# Mutating a nanobody against a YbjN domain protein

The target is a YbjN domain-containing protein from Avibacterium, possibly a single domain of it. The site lies mostly on β-strands and mixes aromatic, aliphatic and polar side chains.

Target sequence: MSNQYTAIELKETLLDQGYREVYIFNEDLVVVKAYGRTYLLGLYPDGDIQILYMLKENSPFSLSKINELNSDYRNASFFTGKDDENTLIVQFTITGLGEKLTPRKVVEGLERADAILRSVDFDDLLD

The binder is a 113-residue nanobody, numbered sequentially along its chain rather than by an antibody scheme.

Starting sequence: QVQLQESGGGLVQAGGSLRLSCAASGNINIGLDAGWYRQAPGKEREFVAAILWNGKTYYADSVKGRFTISRDNAKNTVYLQMNSLKPEDTAVYYCASEFFDYWGQGTQVTVSS

In silico complex, binder last:
Amino acid sequence: MSNQYTAIELKETLLDQGYREVYIFNEDLVVVKAYGRTYLLGLYPDGDIQILYMLKENSPFSLSKINELNSDYRNASFFTGKDDENTLIVQFTITGLGEKLTPRKVVEGLERADAILRSVDFDDLLD
Amino acid sequence: QVQLQESGGGLVQAGGSLRLSCAASGNINIGLDAGWYRQAPGKEREFVAAILWNGKTYYADSVKGRFTISRDNAKNTVYLQMNSLKPEDTAVYYCASEFFDYWGQGTQVTVSS
């Protein structure tokens, strides 16, 4: 009785929901290529699923602009890579709050991640 | 014209060691991720090892303690050090990067008993 998806279960769920490119990276990570982007879905023991998106640029991101951006979104976190200010990491977490996430909730999480990313002017975040 | 190129495969006796290299063309960002996968005849391709942007490494249970993945970002190259090789490690080894967008051609590793 676990709220955690296995990587195989999550892949099967997303394929059933119409995603076409879903790959198992390892037992804790699933890769989804959708909406013109590559997302990493991290599986956590409490049933939460973390969605990660990474963007590499040729110049550093501005930490002050990232800080301002974070205040605009309640469902996303933006930060630079460890020792790599040219990489922006965007994190979204889908929480079941003590219940296993339904397939609909997983899809809605990905759709929300896509919508948020489409609303961000990434070039404006560069130093 | 090869975007990821593996090298270092070959024939080795059980208990021996090999080091695989995967050289990436400059447009491939191995700093996001790089990984090794293997396929033995008649079997599905399986995960071996990966290294992510934050430096975290992951290994299949069958290779933990024997294989080590590493990355040299300056050389745009990822490595797989394989120690204590067993006949069941015999496979074609592939490197991949940018979350499966790029794959190498593969290098044969054969471990004789």
């Amino acid at each position: 009785m676990s709220n955690q998806y296995t990587a195989i279960e999550l892949k099967e769920t997303l394929l059933d929901q119409g995603y076409r490119e879903v790959y198992i990276f390892n037992e804790d990570l699933v890769v989804v290529k959708a909406y013109g982007r590559t997302y990493l879905l991290g599986l956590y023991p409490d049933g939460d699923i973390q969605i990660l998106y990474m963007l590499k640029e040729n110049s550093p991101f501005s930490l002050s602009k990232i800080n301002e951006l974070n205040s605009d979104y309640r469902n996303a976190s933006f930060f630079t890579g460890k020792d790599d200010e040219n990489t922006l990491i965007v994190q979204f977490t889908i929480t079941g709050l003590g219940e296993k996430l339904t397939p609909r909730k997983v899809v809605e999480g990905l759709e929300r991640a896509d919508a948020i990313l489409r609303s961000v002017d990434f070039d404006d975040l560069l130093d | 014209q090869v975007q990821l190129q593996e090298s270092g495969g070959g024939l080795v006796q059980a208990g021996g060691s090999l080091r695989l290299s995967c050289a990436a063309s400059g447009n491939i960002n191995i700093g996001l991720d790089a990984g090794w996968y293997r396929q033995a005849p008649g079997k599905e391709r399986e995960f071996v090892a990966a290294i992510l942007w934050n430096g975290k490494t992951y290994y299949a249970d069958s290779v933990k303690g024997r294989f080590t993945i590493s990355r040299d970002n300056a050389k745009n190259t990822v490595y797989l050090q394989m120690n204590s090789l067993k006949p069941e490690d015999t496979a074609v080894y592939y490197c991949a990067s940018e979350f499966f967008d790029y794959w190498g051609q593969g290098t044969q590793v054969t471990v004789s008993s």

All structures and changes in binding here are predicted, not measured. The starting design has no reliable pose on the target, and each mutant is made from the best design so far and compared with it.

## L52H

The binder's Leu52 sits in CDR2, with no contacts we can yet assign. L52H is predicted to weaken affinity, so leucine stays. The pose remains uncertain, and whether the more polar histidine is poorly accommodated is only a guess.

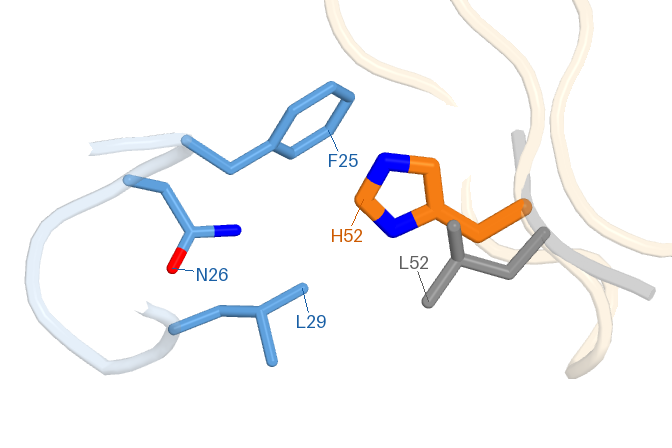
L52H near target Phe25, Asn26 and Leu29, with the old side chain gray, the new one orange and target residues blue. The close-ups each come from a single predicted structure, whose polar contacts are dashed; the text counts only contacts that most of the models share.

## F99D

Phe99, in CDR3, also has no established partners. With F99D, modelled binding is impaired. There is no dependable pose to inspect, but exchanging an aromatic ring for a short carboxylate may remove useful nonpolar surface.

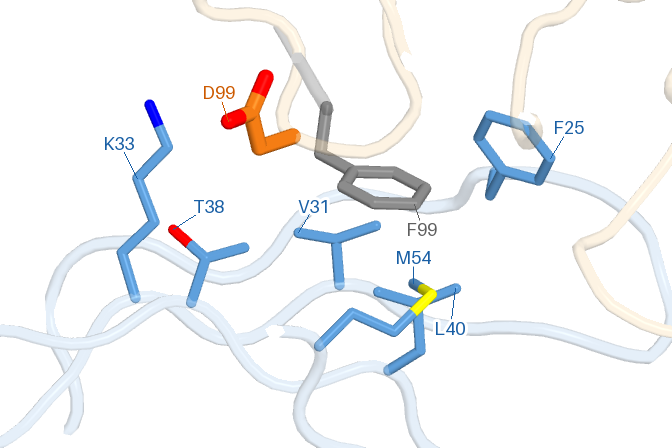
F99D with target Phe25, Val31, Lys33 and Leu40.

## L32I

The contacts of Leu32, in CDR1, are likewise undefined. The L32I mutant is expected to bind about as tightly and is not kept. Moving the side-chain branch does nothing to settle the pose.

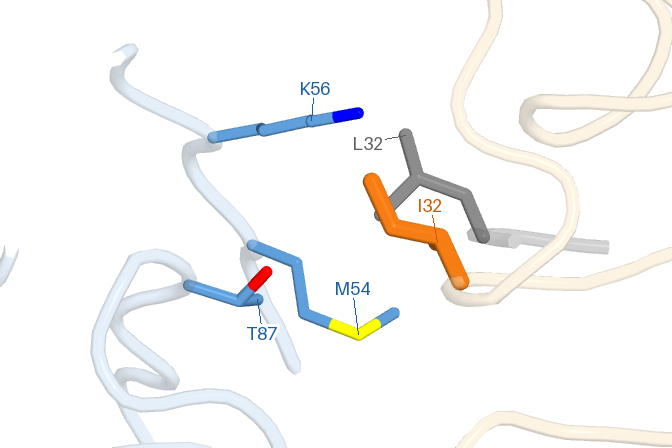
L32I with target Met54, Lys56 and Thr87.

## N29Y

Asn29 is another CDR1 residue without known partners. N29Y leaves predicted binding about where it was. The tyrosine does lie against the target's Lys56, but the contact brings no clear advantage, and asparagine stays.

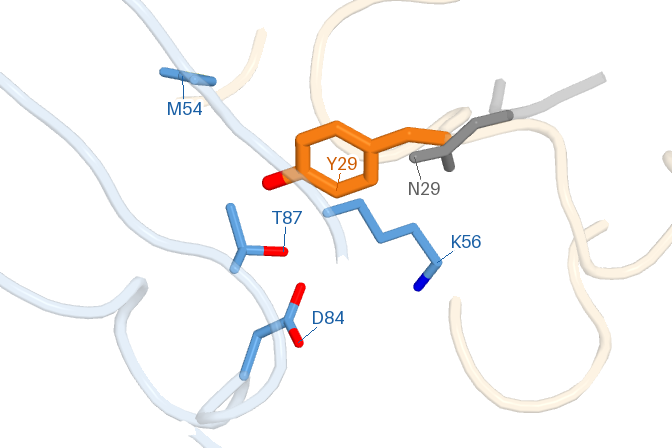
N29Y with target Met54, Lys56, Asp84 and Thr87.

## F99G

This mutation removes the side chain of the binder's Phe99, whose contacts are still undefined. F99G lowers predicted affinity and yields no trustworthy pose. With aspartate and glycine both faring worse, the ring itself probably matters.

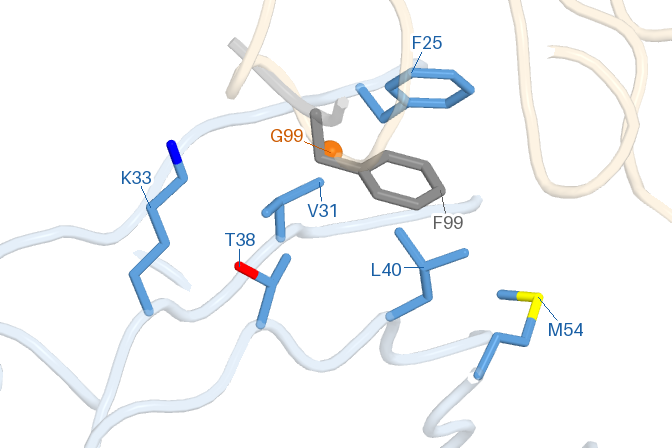
F99G with target Phe25, Val31, Thr38 and Leu40.

## N54D

Asn54, in CDR2, has no assignable contacts. N54D is predicted to improve affinity and becomes the best design so far. The complex now has a pose we can read, yet Asp54 makes no consistent contact with the target, so the interface does not explain the gain.

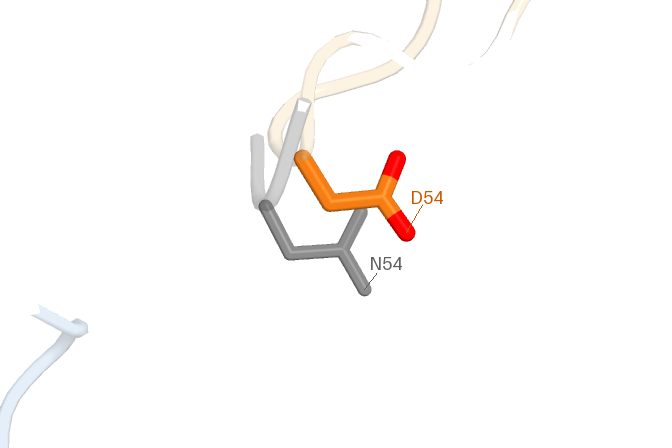
N54D, with no target residue close enough to draw.

## Y58R

The binder's Tyr58, in CDR2, rests on target Phe25 and Asn26. Y58R impairs modelled binding and is dropped. The pose becomes uncertain again, plausibly because a flexible, charged side chain is a poor substitute for a ring beside a phenylalanine.

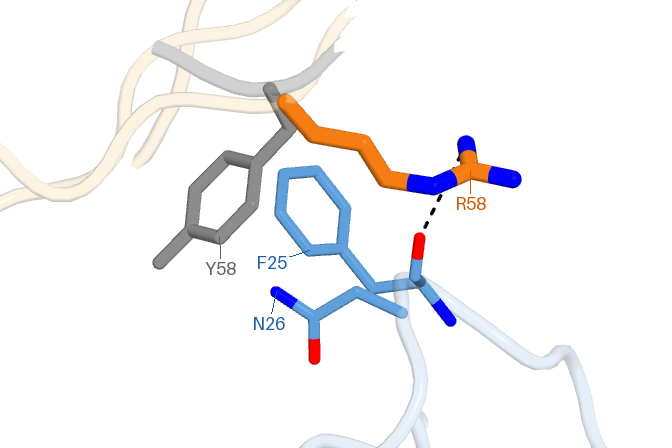
Y58R with target Phe25 and Asn26.

## N29L/L52W/F99Y/F100L

Four binder residues change together. Asn29 grazes target Lys56, Leu52 lies against Phe25, and Phe100 against Tyr23. Phe99 covers Phe25, Val31, Thr38 and Leu40, with a backbone hydrogen bond to Lys33.

This mutant is expected to bind far more loosely, and none of its mutations is kept. No reliable pose survives. Crowding around the target's Phe25 is conceivable, but we cannot single out one mutation.

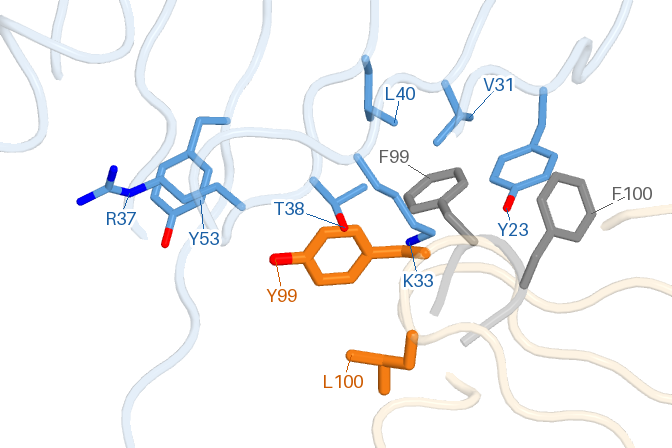
F99Y and F100L laid onto the earlier design's pose, with target Tyr23, Val31, Lys33, Thr38 and Leu40.

## F100L

Here only the binder's Phe100, which contacts target Tyr23, is replaced. F100L is predicted to bind about equally well, and phenylalanine stays. Leu100 settles on target Phe25 and Val31 instead, while the binder's Phe99 loses its hydrogen bond to Lys33 and its contact with Thr38. The gains and losses may roughly cancel. F100L alone therefore does not account for the quadruple mutant's decline.

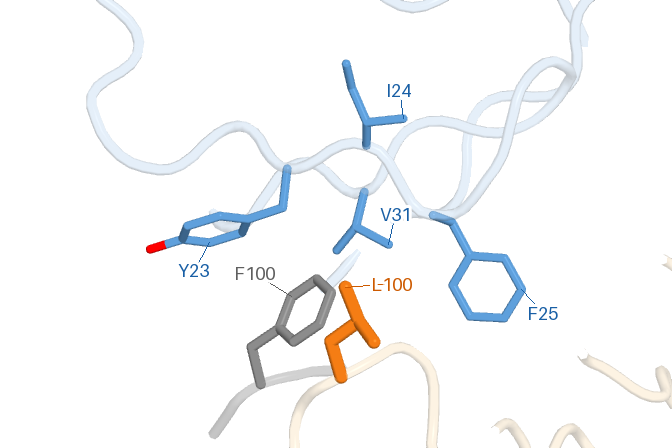
F100L with target Tyr23, Phe25 and Val31.

## D101M

Asp101, in CDR3, forms a salt bridge with the target's Lys33. D101M sharply reduces predicted affinity and is discarded. The pose is no longer dependable. Methionine cannot pair with a lysine's charge, which suggests that this bridge helps hold CDR3 in place.

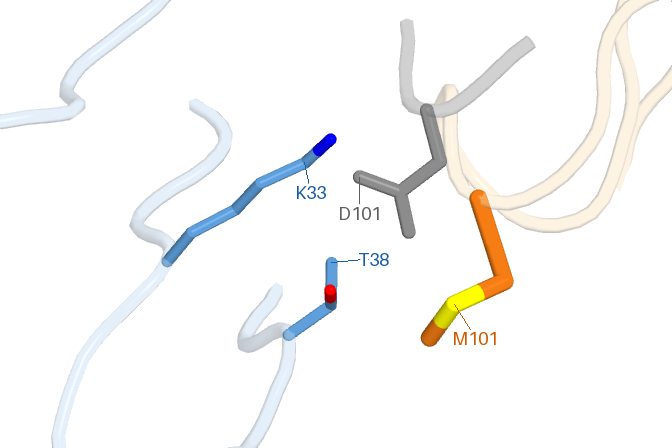
D101M with target Lys33 and Thr38.

## F99W

The binder's Phe99 sits on target Phe25, Val31, Thr38 and Leu40 and hydrogen-bonds to Lys33 through its backbone. F99W raises predicted affinity and is carried forward. Tryptophan keeps exactly the same partners, so its broader ring probably covers this largely nonpolar patch more fully. That fits the earlier losses with aspartate and glycine.

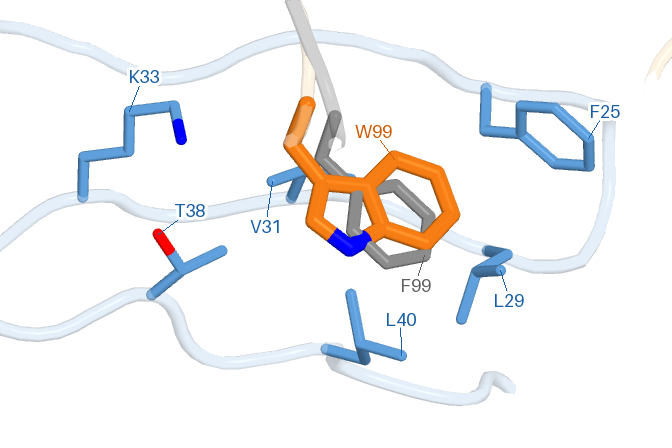
F99W with target Phe25, Val31, Lys33, Thr38 and Leu40.

## F100G

Next door, the binder's Phe100 still leans on target Tyr23. Modelled binding is severely impaired by F100G, which is not kept. No convincing pose remains. Since leucine was tolerated, the likely cause is the loss of all nonpolar bulk, perhaps compounded by a more flexible loop.

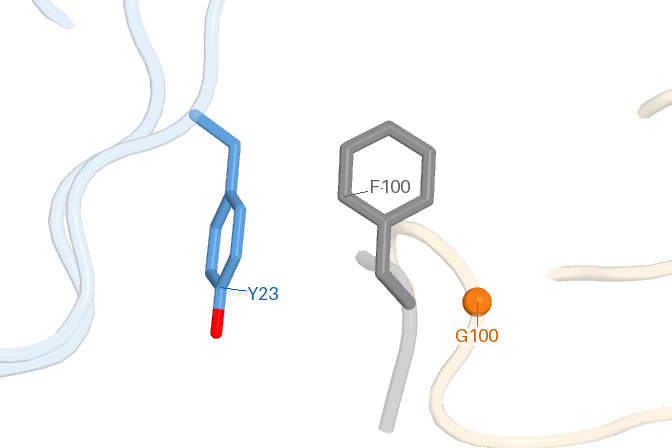
F100G with target Tyr23.

## Y58F

In the best design so far, the binder's Tyr58 contacts target Phe25. The Y58F mutant is expected to bind with much the same strength, so tyrosine stays. Phenylalanine preserves the contact. Set beside Y58R, this suggests that the ring does the work and the hydroxyl adds little.

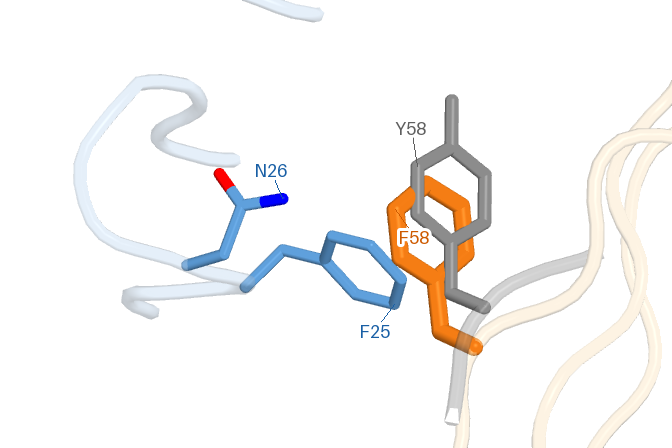
Y58F with target Phe25 and Asn26.

## F100W

This mutation enlarges the binder's Phe100, whose partner is target Tyr23. F100W is predicted to make a better binder and becomes the best design so far. Trp100 holds on to Tyr23 and also reaches Phe25 and Val31. The indole seems wide enough to span surfaces that phenylalanine and leucine could only cover separately.

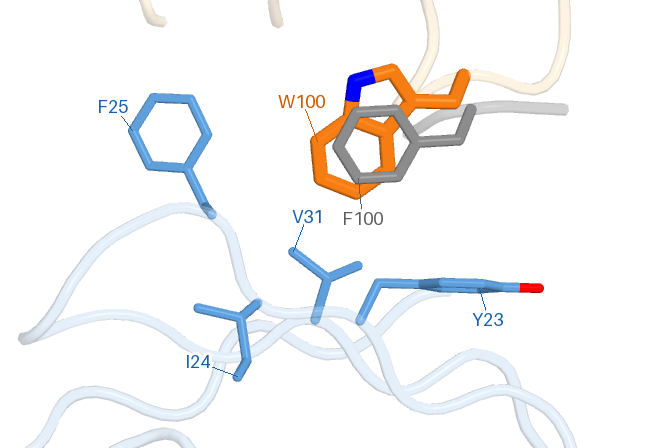
F100W with target Tyr23, Phe25 and Val31.

## L32F

The binder's Leu32 only brushes target Met54, Lys56 and Thr87. L32F is roughly neutral for predicted affinity and is not adopted here. The ring packs against target Leu40, Leu52 and Met54, which looks a good chemical match, and the contacts do not explain why no gain follows.

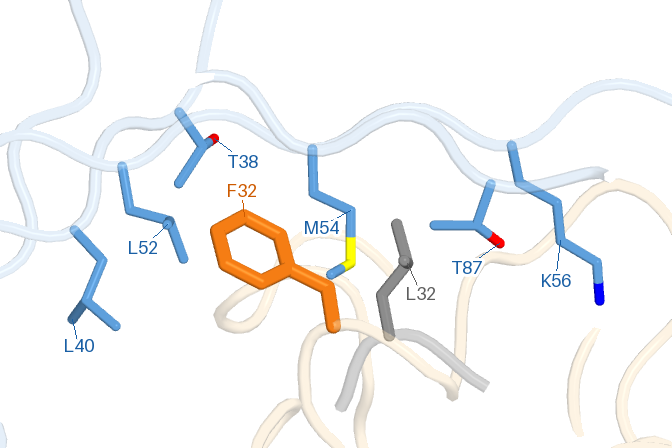
L32F with target Leu40, Leu52, Met54 and Lys56.

## W100L

The binder's Trp100 spans target Tyr23, Phe25 and Val31. W100L is predicted to weaken affinity greatly, so tryptophan stays.

Leucine keeps only Phe25, and the interface shifts. Binder Tyr58 leaves Phe25, and Glu98 loses its backbone hydrogen bond to Lys33. New contacts appear, from binder Tyr37 to the Phe25 backbone, Phe47 to Asn26 and Trp99 to Met54, but apparently do not compensate. Leucine matched phenylalanine earlier, but it now stands in for a larger ring, and has Trp99 beside it.

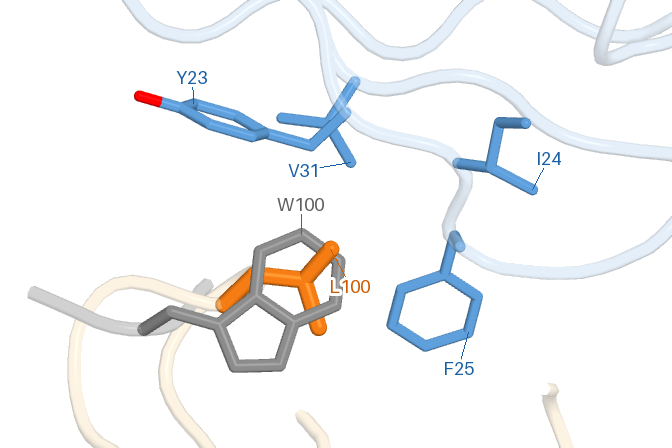
W100L with target Tyr23, Phe25 and Val31.

## I28T/L32F/D33F/E98D

In CDR1, Ile28 and Asp33 have no consistent target contacts, while Leu32 grazes Met54, Lys56 and Thr87. In CDR3, the backbone of Glu98 hydrogen-bonds to target Lys33. The combination enhances predicted affinity, and all four mutations are carried forward.

Phe32 now lies on target Thr38, Leu40, Leu52 and Met54, and Phe33 joins the residues around Phe25. Thr28 just reaches Lys56, and Asp98 preserves the backbone bond. Added nonpolar packing is a plausible explanation, but no single mutation can take the credit, and L32F alone made little difference.

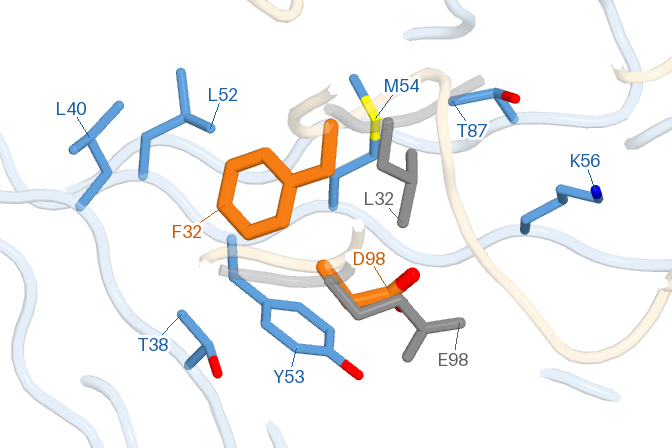
L32F and E98D with target Thr38, Leu40, Leu52 and Met54.

## F32R

The binder's Phe32 covers target Thr38, Leu40, Leu52 and Met54. F32R lowers predicted affinity and is dropped. Arginine stays against Met54 and hydrogen-bonds to its backbone, but gives up the other partners. Leucine, isoleucine and phenylalanine behaved alike in the single mutants, so the position seems to favor nonpolar character more than a particular shape.

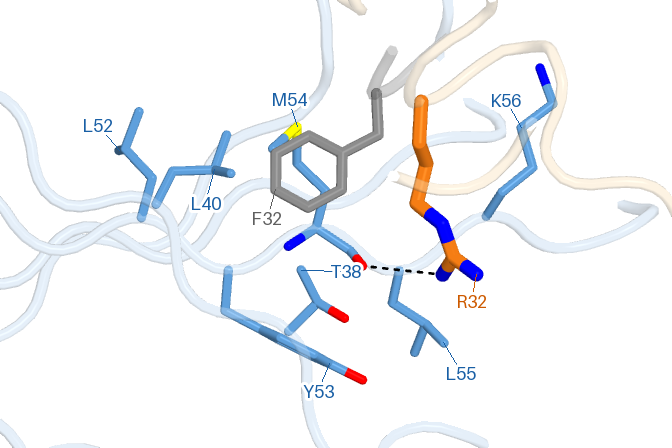
F32R with target Thr38, Leu40, Leu52 and Met54.

## W53Y

Trp53, in CDR2, contacts target Leu52, Met54 and Ile89. Modelled binding improves with W53Y, which is kept. The tyrosine retains Leu52 and Met54 and trades Ile89 for Leu40, while the binder's Phe32 gains a contact with the target's own Tyr53. The smaller ring may let CDR1 and CDR2 settle together more comfortably on this patch.

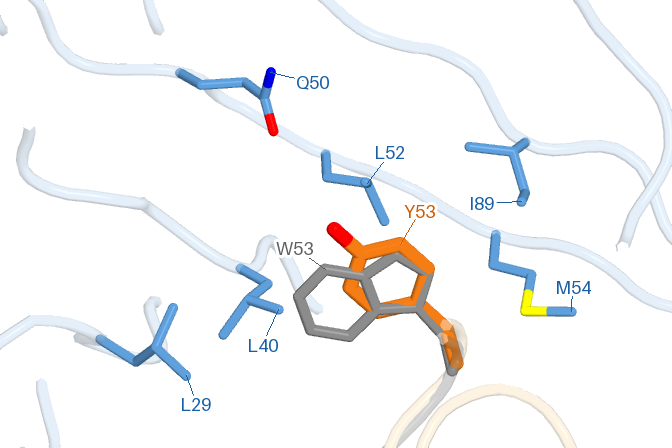
W53Y with target Leu40, Leu52, Met54 and Ile89.

## What this target wants from a binder

The best design overall is I28T/L32F/D33F/W53Y/N54D/E98D/F99W/F100W. It is predicted to bind far better than the starting nanobody, and its modelled interface is well defined.

Final sequence: QVQLQESGGGLVQAGGSLRLSCAASGNTNIGFFAGWYRQAPGKEREFVAAILYDGKTYYADSVKGRFTISRDNAKNTVYLQMNSLKPEDTAVYYCASDWWDYWGQGTQVTVSS

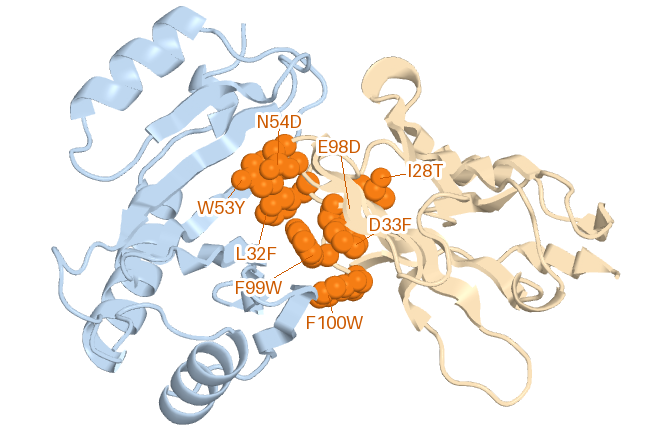
The final complex, with the target pale blue, the binder pale orange and side chains that differ from the start as orange spheres.

The predictions favor large aromatics at binder positions 99 and 100, where two tryptophans together cover target Tyr23, Phe25, Val31, Thr38 and Leu40. Beside them, the target's Lys33 calls for a carboxylate at binder position 101 and also takes backbone hydrogen bonds from positions 98 and 99.

The target's Phe25 is a hub, further surrounded by binder Phe33, Ala50, Leu52 and Tyr58, and either tyrosine or phenylalanine serves at 58. The patch formed by target Leu40, Leu52 and Met54 suits a nonpolar residue at binder position 32 and tyrosine over tryptophan at 53. At the edge, binder Asn29 hydrogen-bonds to the Met54 backbone and framework Asn76 to Lys56. Aspartate is favored at binder position 54, though no contact explains it.

The predictions argue against shrinking binder residues 99 or 100, removing the charge at 101, placing histidine at 52, or putting charged side chains at 32, 58 or 99, where the target offers mostly nonpolar surface.